# Mutating a minibinder against a bacterial isomerase

The surface that concerns us was a patch of loops flanked by helices, on the bacterial enzyme 5-carboxymethyl-2-hydroxymuconate Delta-isomerase. It included the start of the chain, an exposed proline, a few leucines and several positively charged side chains. A 90-residue minibinder covered it with two helices.

Here is the target: MPHLILECSDNVASAVDFNPLFKTLHQLLADKLPTQITSCKSRIAVYDKYFIGNDFDNGSFVHLTIKILPGRTNELKSKLAQQILDILSAIICRCNFSKTAMSVEILDLSSQYFKK

And here is the starting binder: DAMEDEFMDRVAALFLRLTDLMKARKGFGEDFDDDMERLAGAWQQRLVRFYERYERRFGSARDLFEFFLRSPEFRELLRQMAEIYRRHAQ

Every structure and binding effect we will discuss was predicted by computation, and none was measured.

On the binder's first helix, Asp5 and Asp9 formed salt bridges with target Lys79 and Lys32, Ala12 and Leu16 rested on target Pro34, and Asp20 hydrogen-bonded to target Gln36. On its second, Glu30 and Asp34 paired with target Lys115, Glu37 reached among the target's loops, Ala40 met target Pro34, and Gln44 lay against target Arg72, Thr73 and Leu76.

A script chose the mutations, all in the binder. Each candidate was built from and compared with the best design so far, which we will call the template.

## Asp9Glu + Thr19Ser

We began with Asp9Glu + Thr19Ser, and predicted affinity was lower. The longer acid at position 9 kept the salt bridge to target Lys32, while serine, like threonine, only grazed target Gln36. Elsewhere, binder Glu37 traded a backbone hydrogen bond with target Arg72 for a salt bridge. These contacts offered no clear explanation.

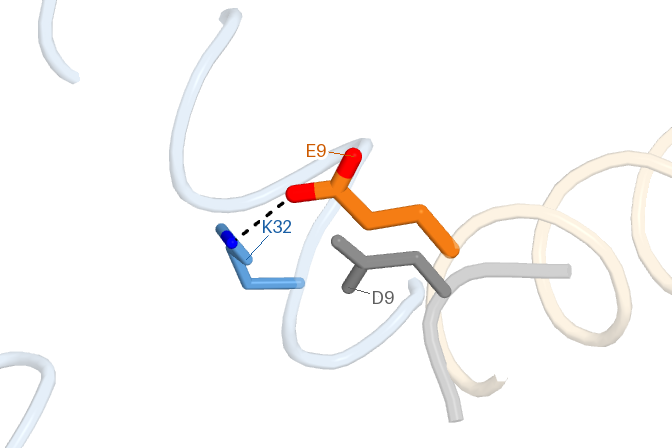
Asp9Glu beside target Lys32, with the old side chain in gray, the new one in orange and the target in blue. Throughout, dashed lines are the polar contacts of just the one model drawn; the text follows the consensus of the predictions, so the two can differ.

## Glu55Arg

Glu55Arg left predicted binding essentially unchanged, and the template stayed. Neither side chain made lasting contact with the target from this part of the second helix, which probably explains why reversing the charge mattered so little.

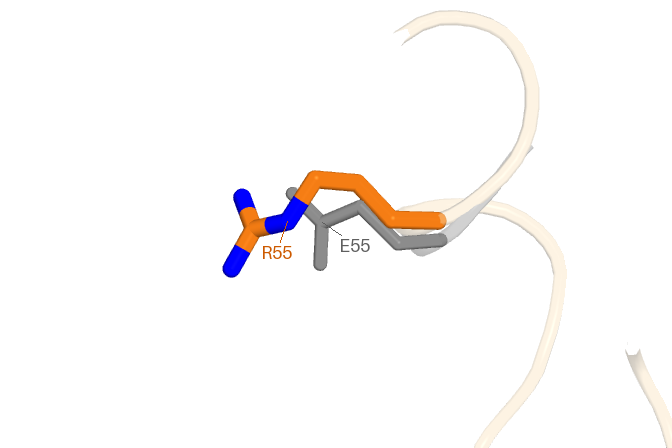
Glu55Arg, with no target residue near enough to draw.

## Ala12Ser + Gln44Val

Ala12Ser + Gln44Val was predicted to impair binding. Serine still touched target Pro34. Valine, shorter than glutamine, stayed against target Thr73 but lost the hydrogen bond to its backbone and no longer reached Arg72 or Leu76. That smaller footprint was a plausible cause, although the serine may have contributed.

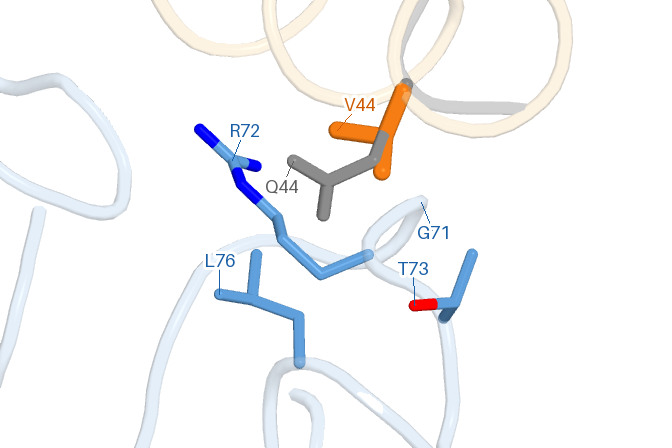
Gln44Val with target Gly71, Arg72, Thr73 and Leu76.

## Asp9Leu + Leu16Ile

With Asp9Leu + Leu16Ile, predicted binding was much weaker. Leucine could not form the salt bridge to target Lys32 and instead lay against target Asp31. Isoleucine kept the contact with target Pro34 and added Thr35. Replacing a charge pair with hydrocarbon beside an acid may have been costly, but neither mutation was tried alone.

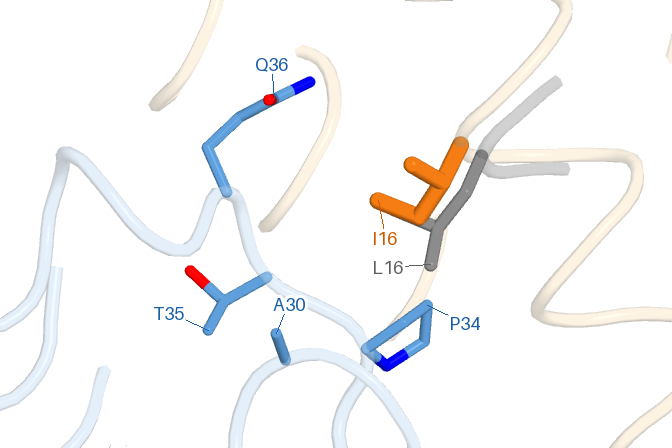
Leu16Ile with target Ala30, Pro34, Thr35 and Gln36.

## Asp9Gly + Phe15Met

Asp9Gly + Phe15Met was expected to hurt. Both positions lost touch with the target: the salt bridge from position 9 to Lys32 disappeared, as did the faint contact from position 15 to Pro34. Glycine also tends to destabilize helices, which could have added to the cost.

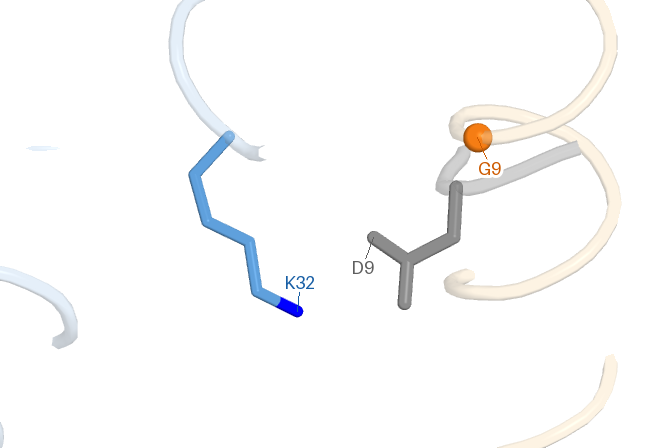
Asp9Gly beside target Lys32.

## Glu37Arg

For Glu37Arg, predicted affinity was far lower. Consider how much this glutamate had been doing. It hydrogen-bonded to the backbone of target Met1 and to Thr35, nestled against target Thr35 and Leu69, and made a backbone hydrogen bond with target Arg72. With arginine, the binder could not be placed reliably. A site so near the target's amino terminus and an arginine presumably suited a negative hydrogen-bond acceptor much better than a large positive donor.

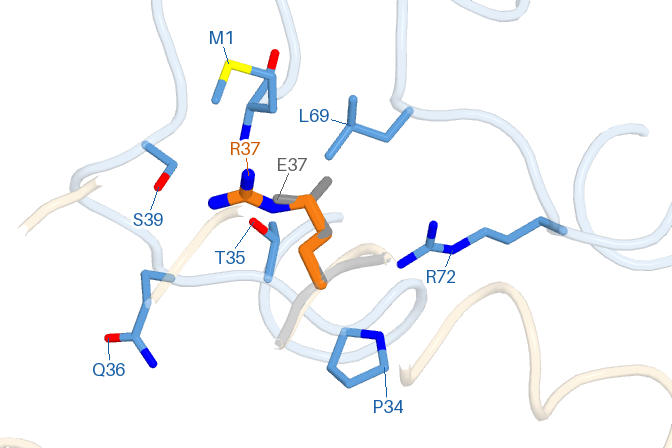
Glu37Arg laid onto the template's pose, near target Met1, Thr35, Leu69 and Arg72.

## Asp20Glu

Asp20Glu weakened predicted binding. Aspartate had hydrogen-bonded to target Gln36, whereas glutamate merely brushed it. Since the charge was the same, the extra methylene probably carried the carboxylate out of position.

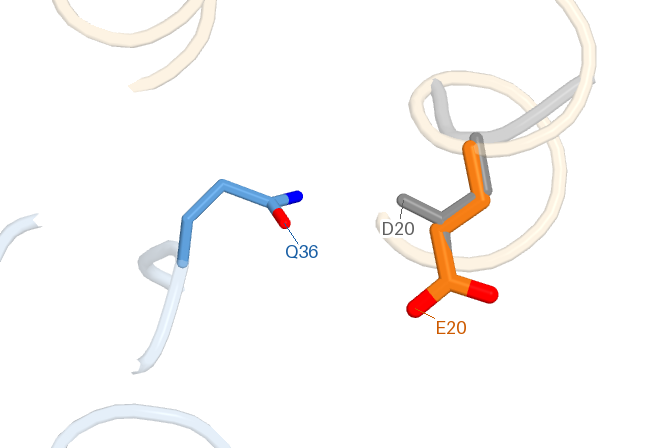
Asp20Glu beside target Gln36.

## Asp33Gln + Asp34Glu

Predicted affinity was lower with Asp33Gln + Asp34Glu. Position 33 remained against target Gln36. At position 34, the salt bridge to target Lys115 gave way to packing against that lysine and Tyr113, and binder Glu37 lost its contact with target Leu69. The pair did not reveal which mutation was responsible.

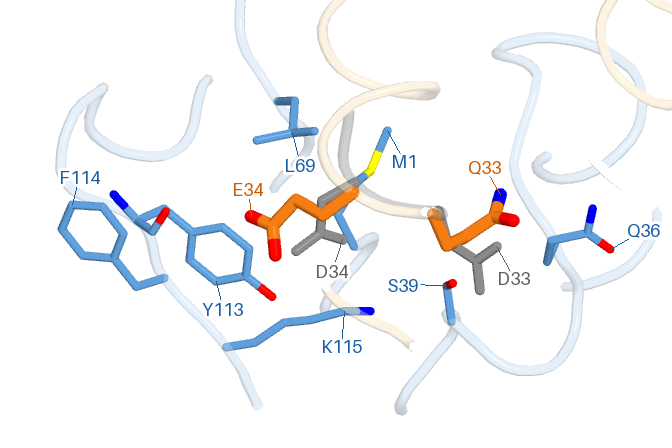
Asp33Gln + Asp34Glu near target Gln36, Leu69, Tyr113 and Lys115.

## Asp34Ala + Glu37Met

Asp34Ala + Glu37Met was predicted to impair binding severely, and no trustworthy complex emerged. Alanine removed an acid that had paired with target Lys115. Methionine had roughly glutamate's reach, but no carboxylate to offer target Met1 and Thr35. Either loss could have mattered.

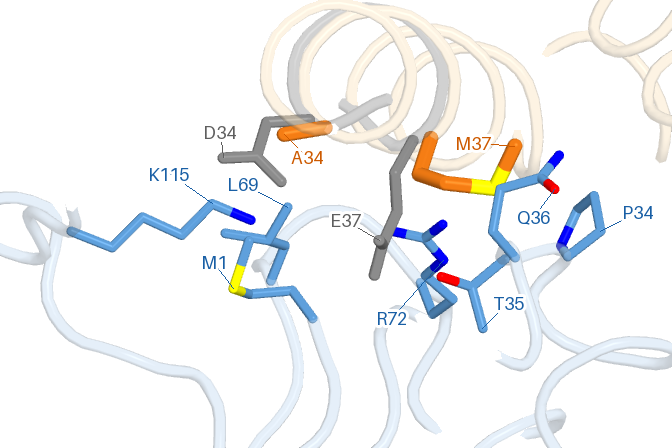
Asp34Ala + Glu37Met laid onto the template's pose, near target Met1, Thr35 and Lys115.

## Glu30Tyr + Glu37His

Glu30Tyr + Glu37His gave far weaker predicted binding, with the binder's placement uncertain. Rings replaced two acids, one that had paired with target Lys115 and one that had hydrogen-bonded to target Met1 and Thr35. The result fitted a need for glutamate at position 37, without clearing the tyrosine.

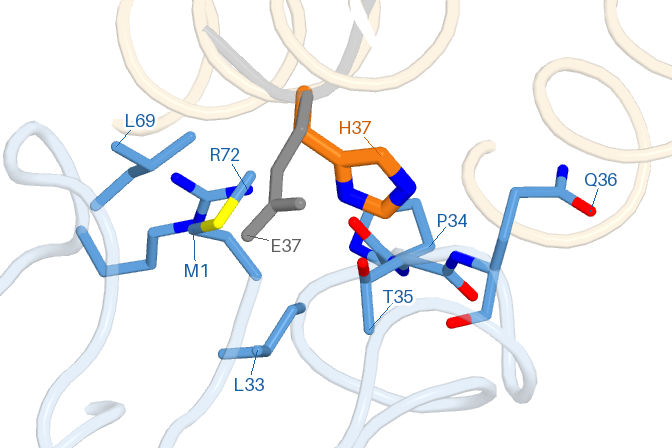
Glu37His laid onto the template's pose, near target Met1, Thr35, Leu69 and Arg72.

## Gln44Tyr

For Gln44Tyr, predicted affinity was higher, and this candidate became the template. Tyrosine kept the packing against target Arg72, Thr73 and Leu76 while giving up glutamine's hydrogen bond to the Thr73 backbone. Recall that valine had lost both the bond and much of the packing. Covering this patch seemed to matter more than the bond, and a broad ring is well suited to lying against leucine and arginine.

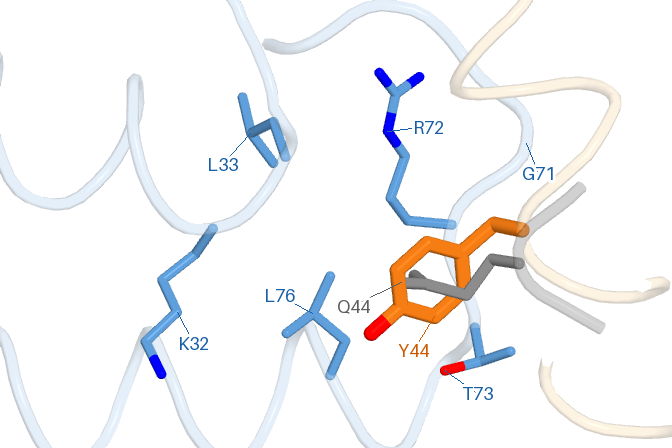
Gln44Tyr among target residues including Arg72, Thr73 and Leu76.

## Asp34Ser + Glu37Asn

Asp34Ser + Glu37Asn was expected to hurt badly, and it yielded no dependable bound arrangement. Both replacements were polar but neutral. Serine could not keep the salt bridge to target Lys115, and asparagine may have been too short to reach target Met1 and Thr35. Polarity alone was apparently insufficient for this pair.

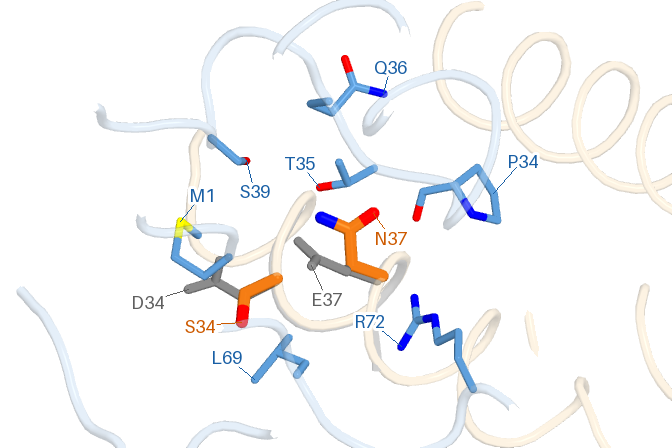
Asp34Ser + Glu37Asn laid onto the template's pose, near target Met1, Thr35 and Leu69.

## Asp9Trp + Asp20His

With Asp9Trp + Asp20His, predicted affinity was much lower, and the new contacts could not be established. In this template, binder Asp20 only skimmed target Gln36, while Asp9 still paired with target Lys32. We might suspect the bulky, uncharged tryptophan, but histidine also removed an acid.

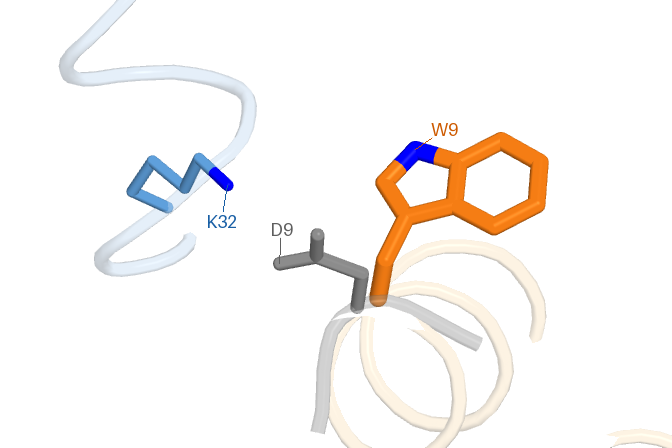
Asp9Trp beside target Lys32.

## Ala12Met + Ala40Phe

Predicted binding was far weaker for Ala12Met + Ala40Phe. These alanines, one on each binder helix, had both sat against target Pro34. Enlarging them together may have crowded the proline, though the modelled complex was too uncertain to show this.

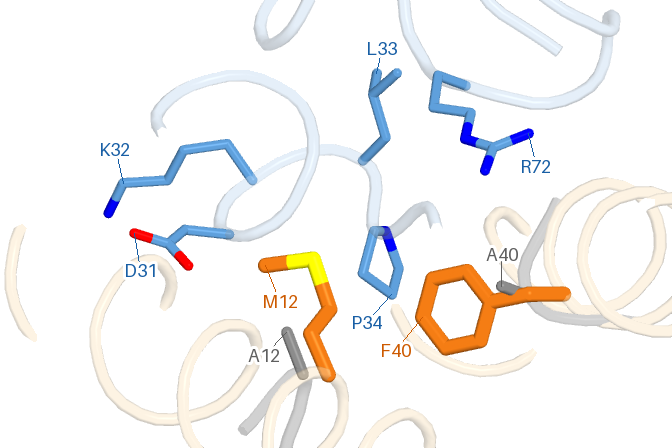
Ala12Met + Ala40Phe with target Asp31, Lys32, Leu33, Pro34 and Arg72.

## Asp20Asn + Ala40Tyr

Asp20Asn + Ala40Tyr was predicted to improve binding, and both mutations joined Gln44Tyr in the template. Asparagine turned a marginal contact with target Gln36 back into a hydrogen bond. Tyrosine stayed on target Pro34 and extended to Leu33, plausibly burying more nonpolar surface. Either could have supplied the gain. Notice that position 40 had room for a ring, which cast suspicion on Ala12Met in the previous candidate.

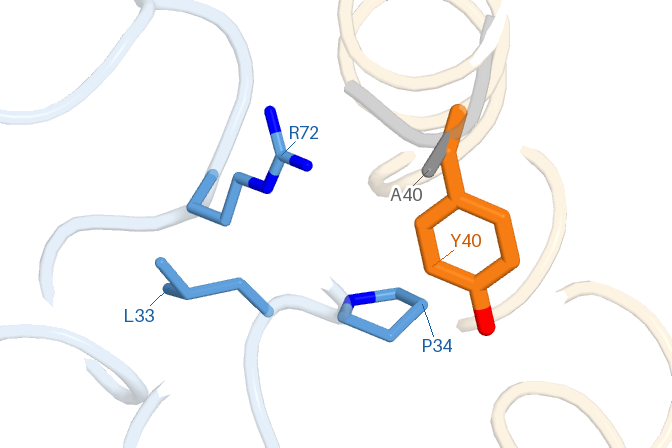
Ala40Tyr with target Leu33, Pro34 and Arg72.

## Leu16Asp + Gly41Tyr

Leu16Asp + Gly41Tyr lowered predicted affinity sharply, leaving no convincing placement. Aspartate put a charge where leucine had covered the nonpolar ring of target Pro34. Tyrosine added bulk where glycine had lightly touched target Pro70, Gly71 and Arg72. A buried charge, a clash or both could have been responsible.

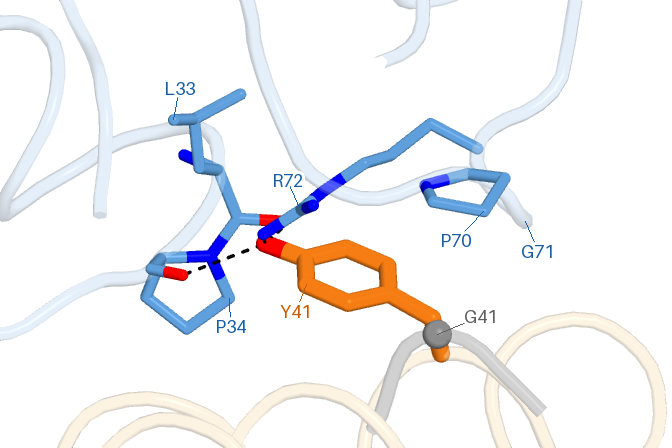
Gly41Tyr with target Leu33, Pro34, Pro70, Gly71 and Arg72.

## Glu37Lys

Glu37Lys was predicted to impair binding greatly, and the binder found no reliable position. Lysine could not accept hydrogen bonds from target Met1 and Thr35 as glutamate could. Like arginine, it came alone, which strengthened the inference that this site disfavored positive charge.

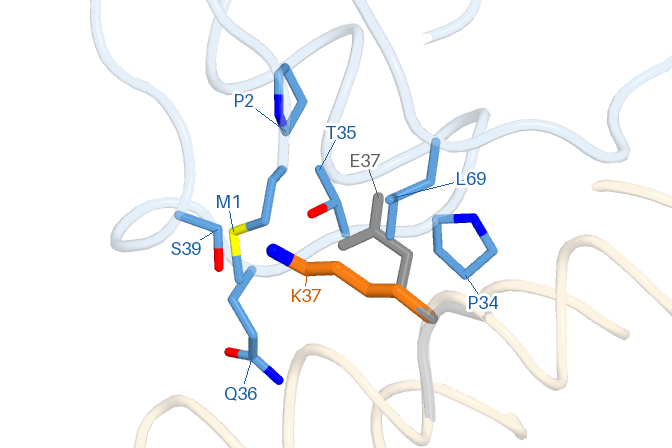
Glu37Lys laid onto the template's pose, near target Met1, Pro2, Thr35 and Leu69.

## Asp5Arg + Ala12Val

For Asp5Arg + Ala12Val, predicted binding was much weaker, and the interface could not be defined. Arginine replaced the partner of target Lys79 with a like charge, while valine brought a branched side chain to alanine's place against target Pro34. Repulsion and crowding were both reasonable explanations.

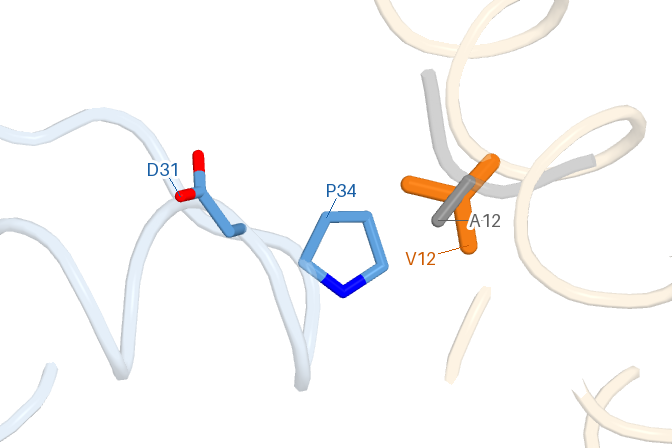
Ala12Val with target Asp31 and Pro34.

## Thr19Gln + Asp34Glu

Thr19Gln + Asp34Glu was expected to help, and the template took on both. Position 19 still had only a glancing contact with target Gln36. Position 34 stayed against target Met1 and Lys115 but lost its salt bridge, so the contacts did not explain the gain. Asp34Glu had also appeared in a losing candidate, with a different partner and template, so we cannot credit it alone.

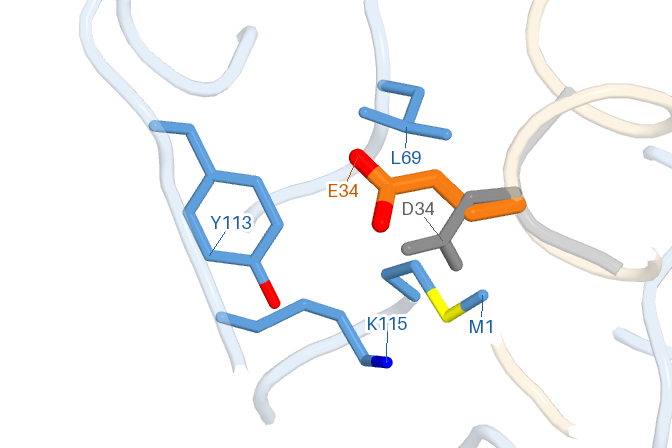
Asp34Glu with target Met1, Leu69, Tyr113 and Lys115.

## Thr19Gln + Asp20Asn + Asp34Glu + Ala40Tyr + Gln44Tyr

That candidate was the best overall. It carried these five mutations, its interface was modelled with confidence, and its predicted affinity was far higher than the starting binder's.

Here is its sequence: DAMEDEFMDRVAALFLRLQNLMKARKGFGEDFDEDMERLYGAWYQRLVRFYERYERRFGSARDLFEFFLRSPEFRELLRQMAEIYRRHAQ

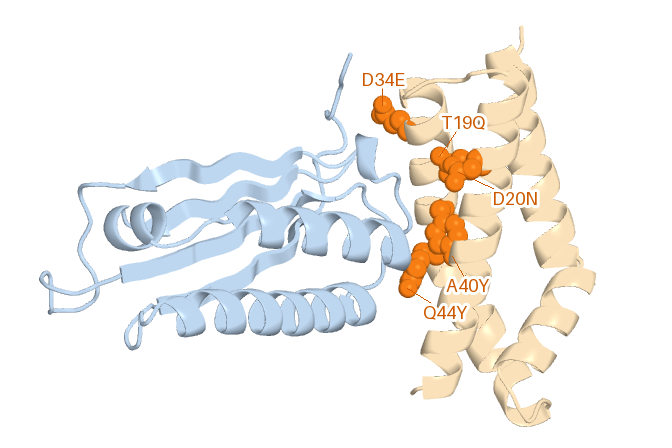
The final complex, with the target in pale blue, the binder in pale orange and the mutated side chains as orange spheres.

So what did this target want from a binder? Most clearly, the predictions favored glutamate at binder position 37, hydrogen-bonded to target Met1 and Thr35. Every candidate that replaced it fared far worse. They also favored designs that kept acids facing the target's lysines: binder Asp5 with Lys79, Asp9 with Lys32, and Glu30 and an acid at 34 near Lys115. That evidence, however, came only from paired mutations.

Around target Pro34, the favored binder kept a small alanine at 12 and a nonpolar leucine at 16, and added tyrosine at 40. That tyrosine arrived together with Asn20, a short polar partner for target Gln36. Tyrosine at 44, covering target Arg72, Thr73 and Leu76, was the one gain traced to a single mutation.

As for what to avoid, the predictions argued directly against positive charge at binder position 37 and a longer acid at 20. More tentatively, they argued against removing the acids at 5 and 9, putting a charge at 16, or adding bulk at 12 and 41.